# A nanobody against citrate lyase acyl carrier protein

A surface that mixes exposed hydrophobic groups with charged ones poses a chemical problem: covering the first strips water from the second, and the binder has to pay for that loss. The site on the bacterial citrate lyase acyl carrier protein was of this kind, built mostly from helices and adjoining loops, and the binder was a nanobody.

Target sequence: MEERRITKIAKAGSVESNDILIMMSPGEGSLEVEIESVVYKQFGDSIRKVILDTLAEEGIKDAKVIAKDKGALDFTIRARVKTCIKRGIENEL

Starting nanobody: EVQLVESGGGLVQPGRSLTLSCAASGSSIIHSQMGWYRQAPGKQRELVAAIVGEDTVYADSVKGRFTISRDNAKNSIYLQMNSLRPEDTALYYCARYEGPRGAKAYWGQGTQVTVSS

In silico complex, binder last:
Amino acid sequence: MEERRITKIAKAGSVESNDILIMMSPGEGSLEVEIESVVYKQFGDSIRKVILDTLAEEGIKDAKVIAKDKGALDFTIRARVKTCIKRGIENEL
Amino acid sequence: EVQLVESGGGLVQPGRSLTLSCAASGSSIIHSQMGWYRQAPGKQRELVAAIVGEDTVYADSVKGRFTISRDNAKNSIYLQMNSLRPEDTALYYCARYEGPRGAKAYWGQGTQVTVSS
Repeated sequence: MEERRITKIAKAGSVESNDILIMMSPGEGSLEVEIESVVYKQFGDSIRKVILDTLAEEGIKDAKVIAKDKGALDFTIRARVKTCIKRGIENEL
Repeated sequence: EVQLVESGGGLVQPGRSLTLSCAASGSSIIHSQMGWYRQAPGKQRELVAAIVGEDTVYADSVKGRFTISRDNAKNSIYLQMNSLRPEDTALYYCARYEGPRGAKAYWGQGTQVTVSS
């Protein structure tokens, strides 16, 4: 799987109820994922897994990710991470 | 009372197209997270496509062939299915989620799609 780079600051989603705001920026040689969630105690590990799995599926191994979750479903988390990656990658014509 | 009604299924030949509709009654779907799932005989139900605002997610097996959309004025979501294959044969369900982590889930009765010669 070819590695892809996050080269600019990007965000996707919102802080509205049942959504998740994903913010992404260039990393420092590794993945760093920080999660704030209204359901962190029960679902923090699950949310982290979905984010990491989505990043891996998209070939991202180097990025800083901040997630602010308000109870998003797994497919919502996947959708926002994918959009954020697209926005964070340099222009591809 | 929330109800979801799927329509548009049928028997079609491989390579043809179908459009599924899911009409929601009750409250507006504008803030709901919705998707299409399918279940083939003997298999587990799987996500086909989901829509959240302008963002969409697709199963790998349908990428490039299926398109999910939402019409807020008609309180409906749609699944455009192109280049249908026999392996797309399944009962297709519309789902609507409300509340944190989908605490409230609503399902339609399903519409059968059969792709066969």

All structures here were predicted, and every effect on binding was judged from those models, not measured. Numbering runs sequentially along each chain and follows no antibody scheme. Each variant was built on, and compared with, the best design so far, called the incumbent.

## CDR3 and the target loop around Leu73

The change p.Gly102Ala added a methyl group to a CDR3 glycine that only grazed target Leu73. The variant ranked worse than the start. It had no reliable pose, so any explanation is tentative, but the loop may have needed glycine's small size or backbone freedom.

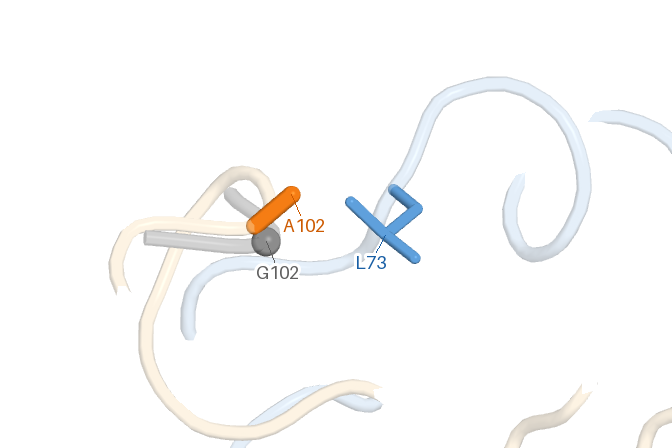
The p.Gly102Ala change beside target Leu73, with the old side chain in gray, the new one in orange and target residues in blue. Only one of the repeated predictions is pictured each time, with dashes for its possible hydrogen bonds; the text counts only contacts that most of the models share.

Next door, p.Arg101His replaced an arginine that lay against target Val39 and Phe43, hydrogen-bonded to the backbone of Gly71 and Ala72, and formed a salt bridge with Asp74. This underperformed in silico, and the complex could not be modelled with confidence. Histidine, shorter and mostly neutral, was probably a poor partner for the target's carboxylate.

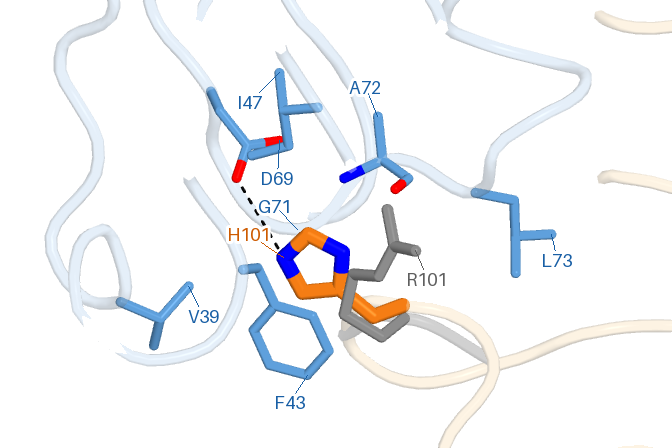
The p.Arg101His change, with target residues including Val39, Phe43, Gly71 and Ala72.

With p.Tyr97Phe, a ring resting on target Leu73 and Phe75 lost its hydroxyl. The variant ranked better and became the incumbent. Phenylalanine touched the same residues, so the contacts did not explain the gain, though the hydroxyl may have been awkward to accommodate.

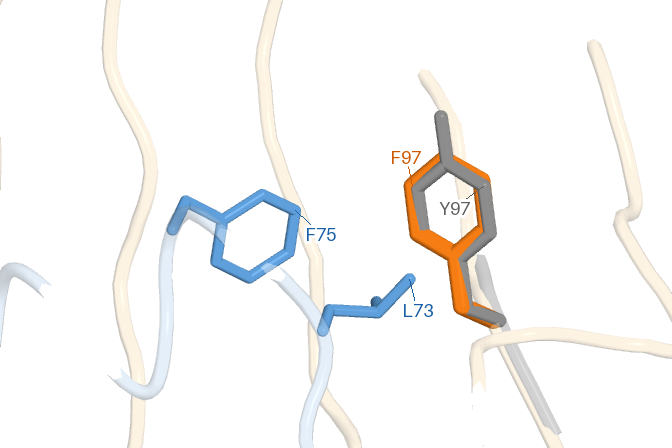
The p.Tyr97Phe change against target Leu73 and Phe75.

Then p.Phe97Leu exchanged that ring, still on target Leu73 and Phe75, for a branched side chain. It was predicted to destabilize the complex. Leucine kept both contacts and added a backbone hydrogen bond to target Asn18, while CDR2 lost packing against target Arg78 and Thr83. A flat ring perhaps seated the nanobody better.

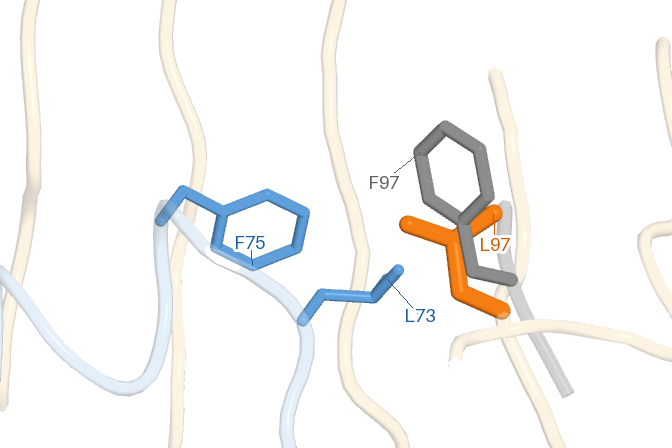
The p.Phe97Leu change beside target Leu73 and Phe75.

## Charged target residues facing CDR2 and CDR3

In CDR2, p.Val57Asp put an acid where valine had leaned on target Arg78 and Ala79. It outperformed the incumbent in silico and was carried forward with Phe97. The aspartate packed against target Phe75 and Arg78 and made salt bridges to Arg78 and Lys82, suggesting that charge pairing suited this basic stretch of helix.

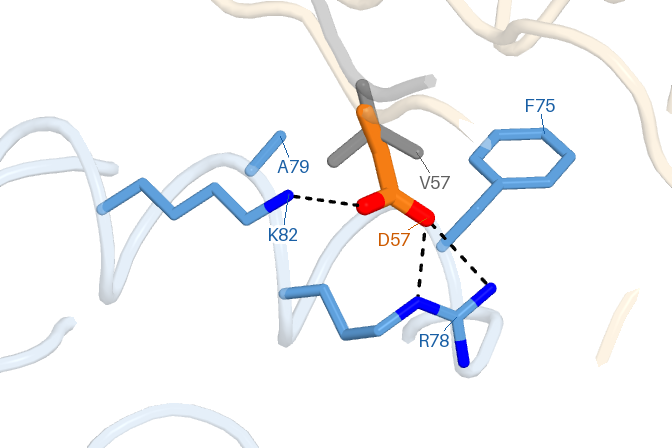
The p.Val57Asp change among target Phe75, Arg78, Ala79 and Lys82.

The change p.Arg101Lys swapped the cation that paired with target Asp74 and lay against Val39, Phe43 and Gly71. The ranking was essentially unchanged, and arginine stayed. Lysine packed only against Phe43 but preserved the salt bridge and the hydrogen bonds to the target backbone, so charge and reach seemed to matter more than the guanidinium itself.

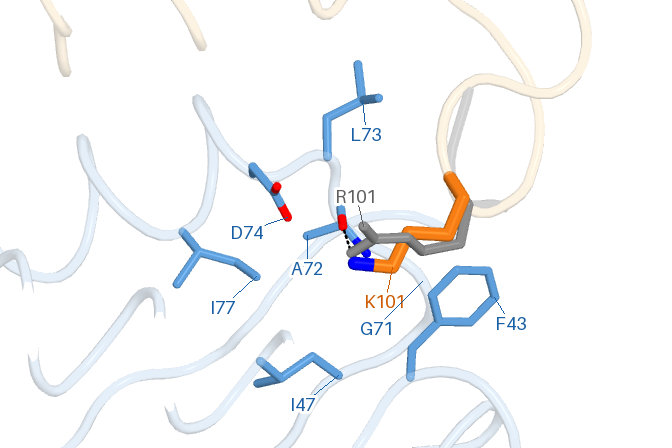
The p.Arg101Lys change near target Phe43, Gly71, Ala72 and Asp74.

## The surface around target Phe75

One variant combined p.Gln33Leu, p.Val52Trp and p.Gly102Arg. On the target, the glutamine had touched Leu73 and Phe75 and hydrogen-bonded to Thr76 and the Leu73 backbone, the valine had covered Phe75 and Thr76, and the glycine had brushed Leu73. The combination ranked far worse and gave no trustworthy pose. Crowding and lost hydrogen bonds were both plausible, but no single change could be blamed.

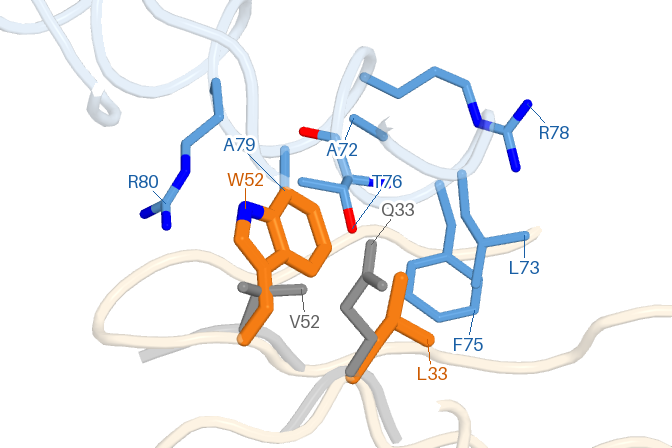
The p.Gln33Leu and p.Val52Trp changes, with the variant laid onto the earlier design's pose, near target Leu73, Phe75, Thr76 and Arg80.

Alone, p.Val52Glu placed a charge where valine met target Phe75 and Thr76. It was predicted to destabilize the complex severely. No dependable pose emerged, but burying a carboxylate against the phenyl ring would probably be costly, even with target Arg80 nearby.

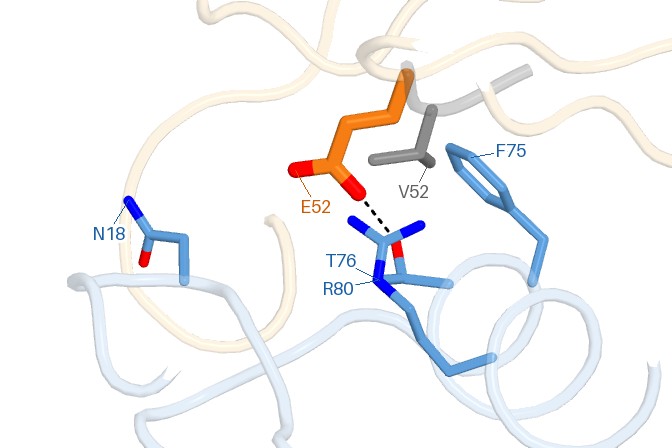
The p.Val52Glu change with target Asn18, Phe75, Thr76 and Arg80.

Another variant joined p.Gly53Asp, p.Phe97His and p.Glu98Asp. Of the old residues, only the phenylalanine had steady target contacts, with Leu73 and Phe75. This set ranked better, and all three changes entered the incumbent. Binder Asp53 formed a salt bridge with target Arg80, His97 kept the ring contacts, and Asp98 found no consistent partner. The new bridge was the likeliest contributor, although the changes were not tested singly.

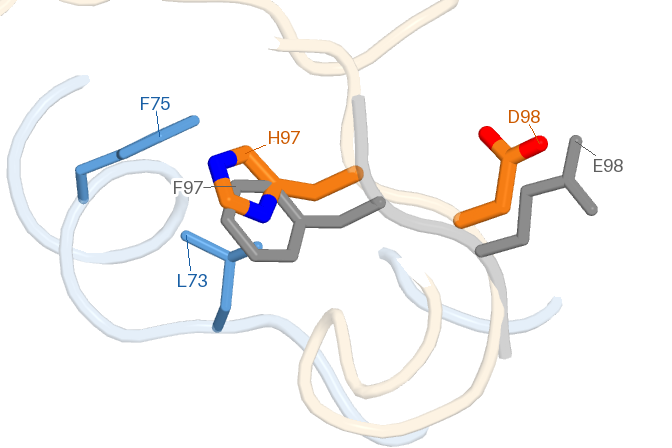
The p.Phe97His and p.Glu98Asp changes, shown with target Leu73 and Phe75.

## CDR1 and CDR2 along the target helix

The change p.Asp57Asn neutralized a residue that packed against target Arg78 and Ala79 and bridged to Arg78 and Lys82. It underperformed in silico by a wide margin. Asparagine still touched Arg78 and hydrogen-bonded to Lys82, but the salt bridges were gone. Since the two side chains are nearly the same shape, this pointed to charge as the important property.

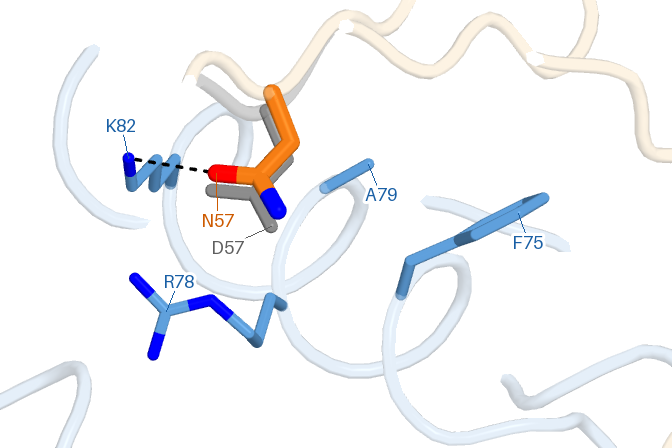
The p.Asp57Asn change facing target Phe75, Arg78, Ala79 and Lys82.

In CDR1, p.Gln33Tyr replaced the glutamine that sat on target Leu73 and Phe75 and hydrogen-bonded to Thr76. The variant ranked far worse, and its placement on the target was uncertain. A rigid phenol may have been too large for the space the amide occupied.

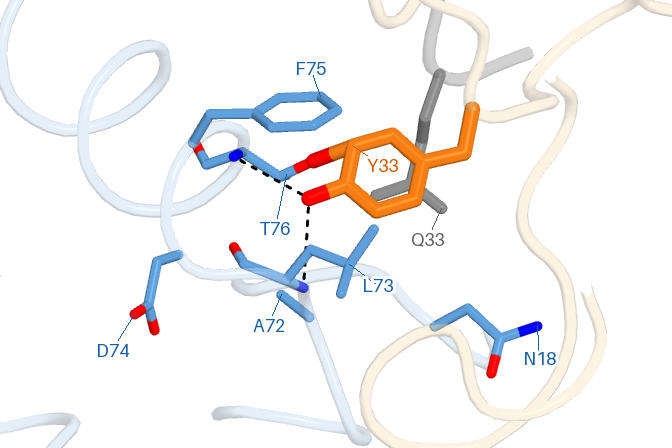
The p.Gln33Tyr change near target Asn18, Leu73, Phe75 and Thr76.

The changes p.Asp57Trp, p.Tyr58Ala and p.His97Ile came together. They removed the acid paired with target Arg78 and Lys82, a tyrosine that skimmed those same residues, and the ring on target Leu73 and Phe75. A large destabilization was predicted. Tryptophan lay against target Phe75, alanine made no steady contact, and isoleucine kept histidine's partners while its backbone bonded to target Asn18. Losing the acid probably hurt, though its share could not be separated from the others.

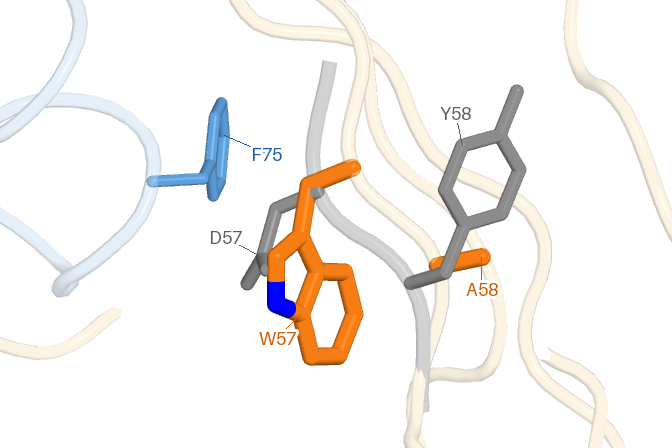
The p.Asp57Trp and p.Tyr58Ala changes near target Phe75, with the old binder laid onto the new pose.

With p.Gln33Val, a short hydrophobe replaced the amide that reached target Leu73, Phe75 and Thr76. It ranked worse than the incumbent. Valine retained only Phe75, and binder Val52 lost its packing against target Phe75 and Thr76. Glutamine's length and hydrogen bonding both appeared useful.

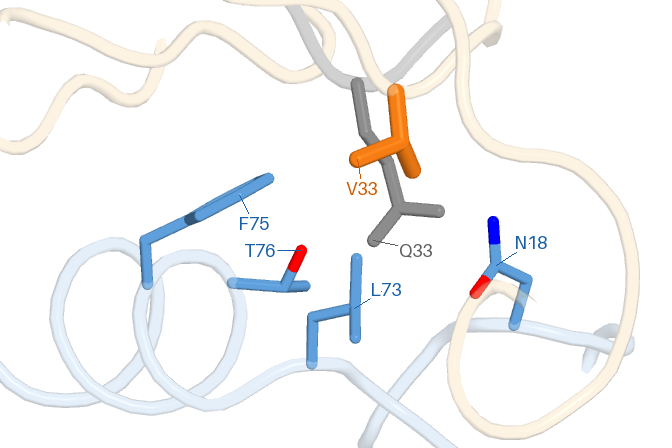
The p.Gln33Val change with target Asn18, Leu73, Phe75 and Thr76.

The change p.Asp53Pro took away an acid paired with target Arg80, and the variant underperformed in silico. Proline offered that arginine a backbone hydrogen bond in place of the salt bridge. This supported a role for the charge, although proline could also have distorted the loop.

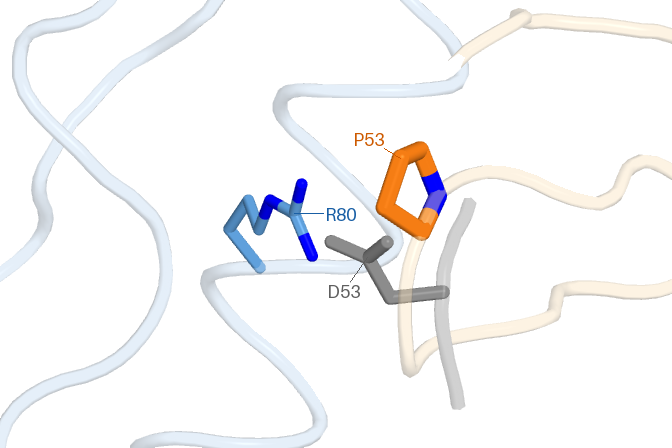
The p.Asp53Pro change beside target Arg80.

Next, p.Asp57Tyr substituted an aromatic ring for the carboxylate bridging target Arg78 and Lys82. The prediction was a less stable complex. Tyrosine packed along target Arg78, Ala79 and Lys82, but that contact apparently could not make up for the charge.

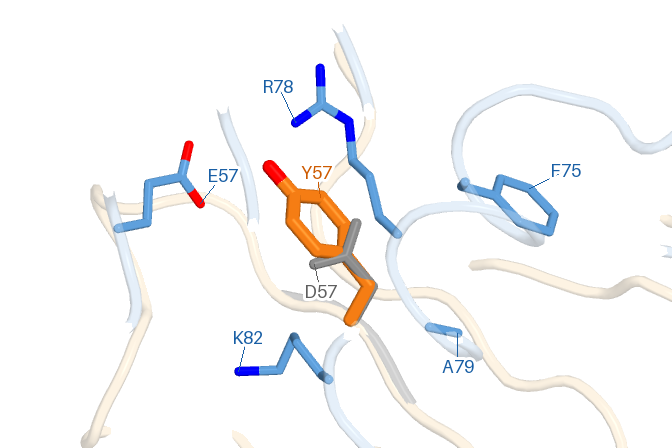
The p.Asp57Tyr change against target Arg78, Ala79 and Lys82.

The reversion p.Asp57Val exchanged the same salt-bridging acid for the starting residue. It ranked worse. Valine kept the packing against target Arg78 and Ala79 without the bridges, again implicating charge. The contacts did not make clear why asparagine had suffered more than valine or tyrosine.

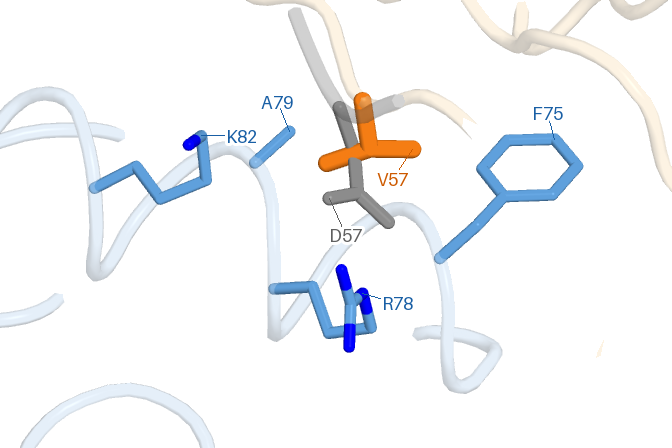
The p.Asp57Val change among target Phe75, Arg78, Ala79 and Lys82.

## CDR3 at target Asp74

The change p.Arg101Ala truncated the arginine that touched target Phe43, bonded to the Gly71 and Ala72 backbone and paired with Asp74. It underperformed badly in silico, leaving no well-defined pose. A methyl group presumably lacked both the reach and the charge that arginine and lysine shared.

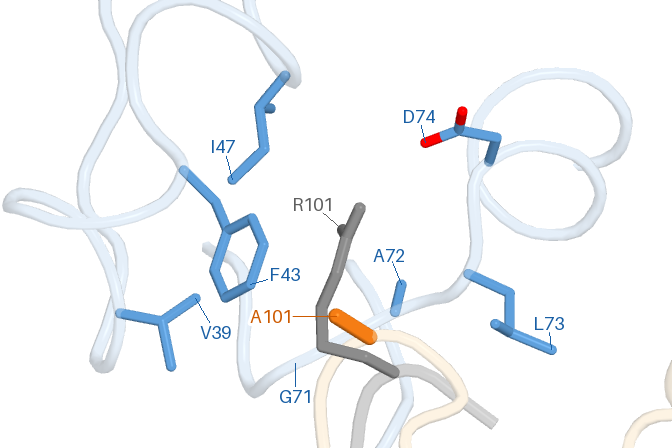
The p.Arg101Ala change near target Phe43, Gly71, Ala72 and Asp74.

## The interface as a whole

The best design carried p.Gly53Asp, p.Val57Asp, p.Tyr97His and p.Glu98Asp. It ranked far better than the start, and its interface was predicted with confidence.

Final nanobody: EVQLVESGGGLVQPGRSLTLSCAASGSSIIHSQMGWYRQAPGKQRELVAAIVDEDTDYADSVKGRFTISRDNAKNSIYLQMNSLRPEDTALYYCARHDGPRGAKAYWGQGTQVTVSS

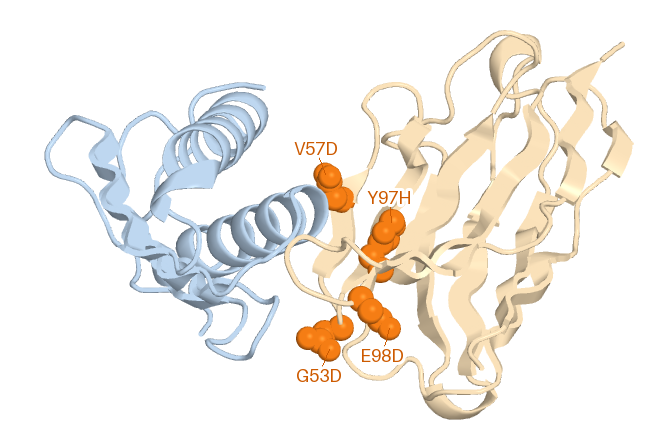
The whole final complex, with the target in pale blue, the binder in pale orange and side chains that differ from the start as orange spheres.

The predictions favored a binder that covered target Leu73 and Phe75 snugly and matched the charges around them. Binder Leu47, Ala50 and Val52 supplied modest hydrophobic side chains over Phe75, and Gln33 combined packing with a hydrogen bond to target Thr76. Binder position 97 did best with a compact ring, either phenylalanine or histidine, though histidine was only tested alongside other changes.

Around that core, the models preferred acids in CDR2: Asp57 for target Arg78 and Lys82, and Asp53, alongside the unvaried Asp55, for target Arg80. Binder position 101 called for a long cation, arginine or lysine, to meet target Asp74. On the binder, the predictions argued against neutral residues at 57, proline at 53, glutamate at 52, tyrosine or valine at 33, shorter and uncharged side chains at 101, and even a methyl group added to Gly102.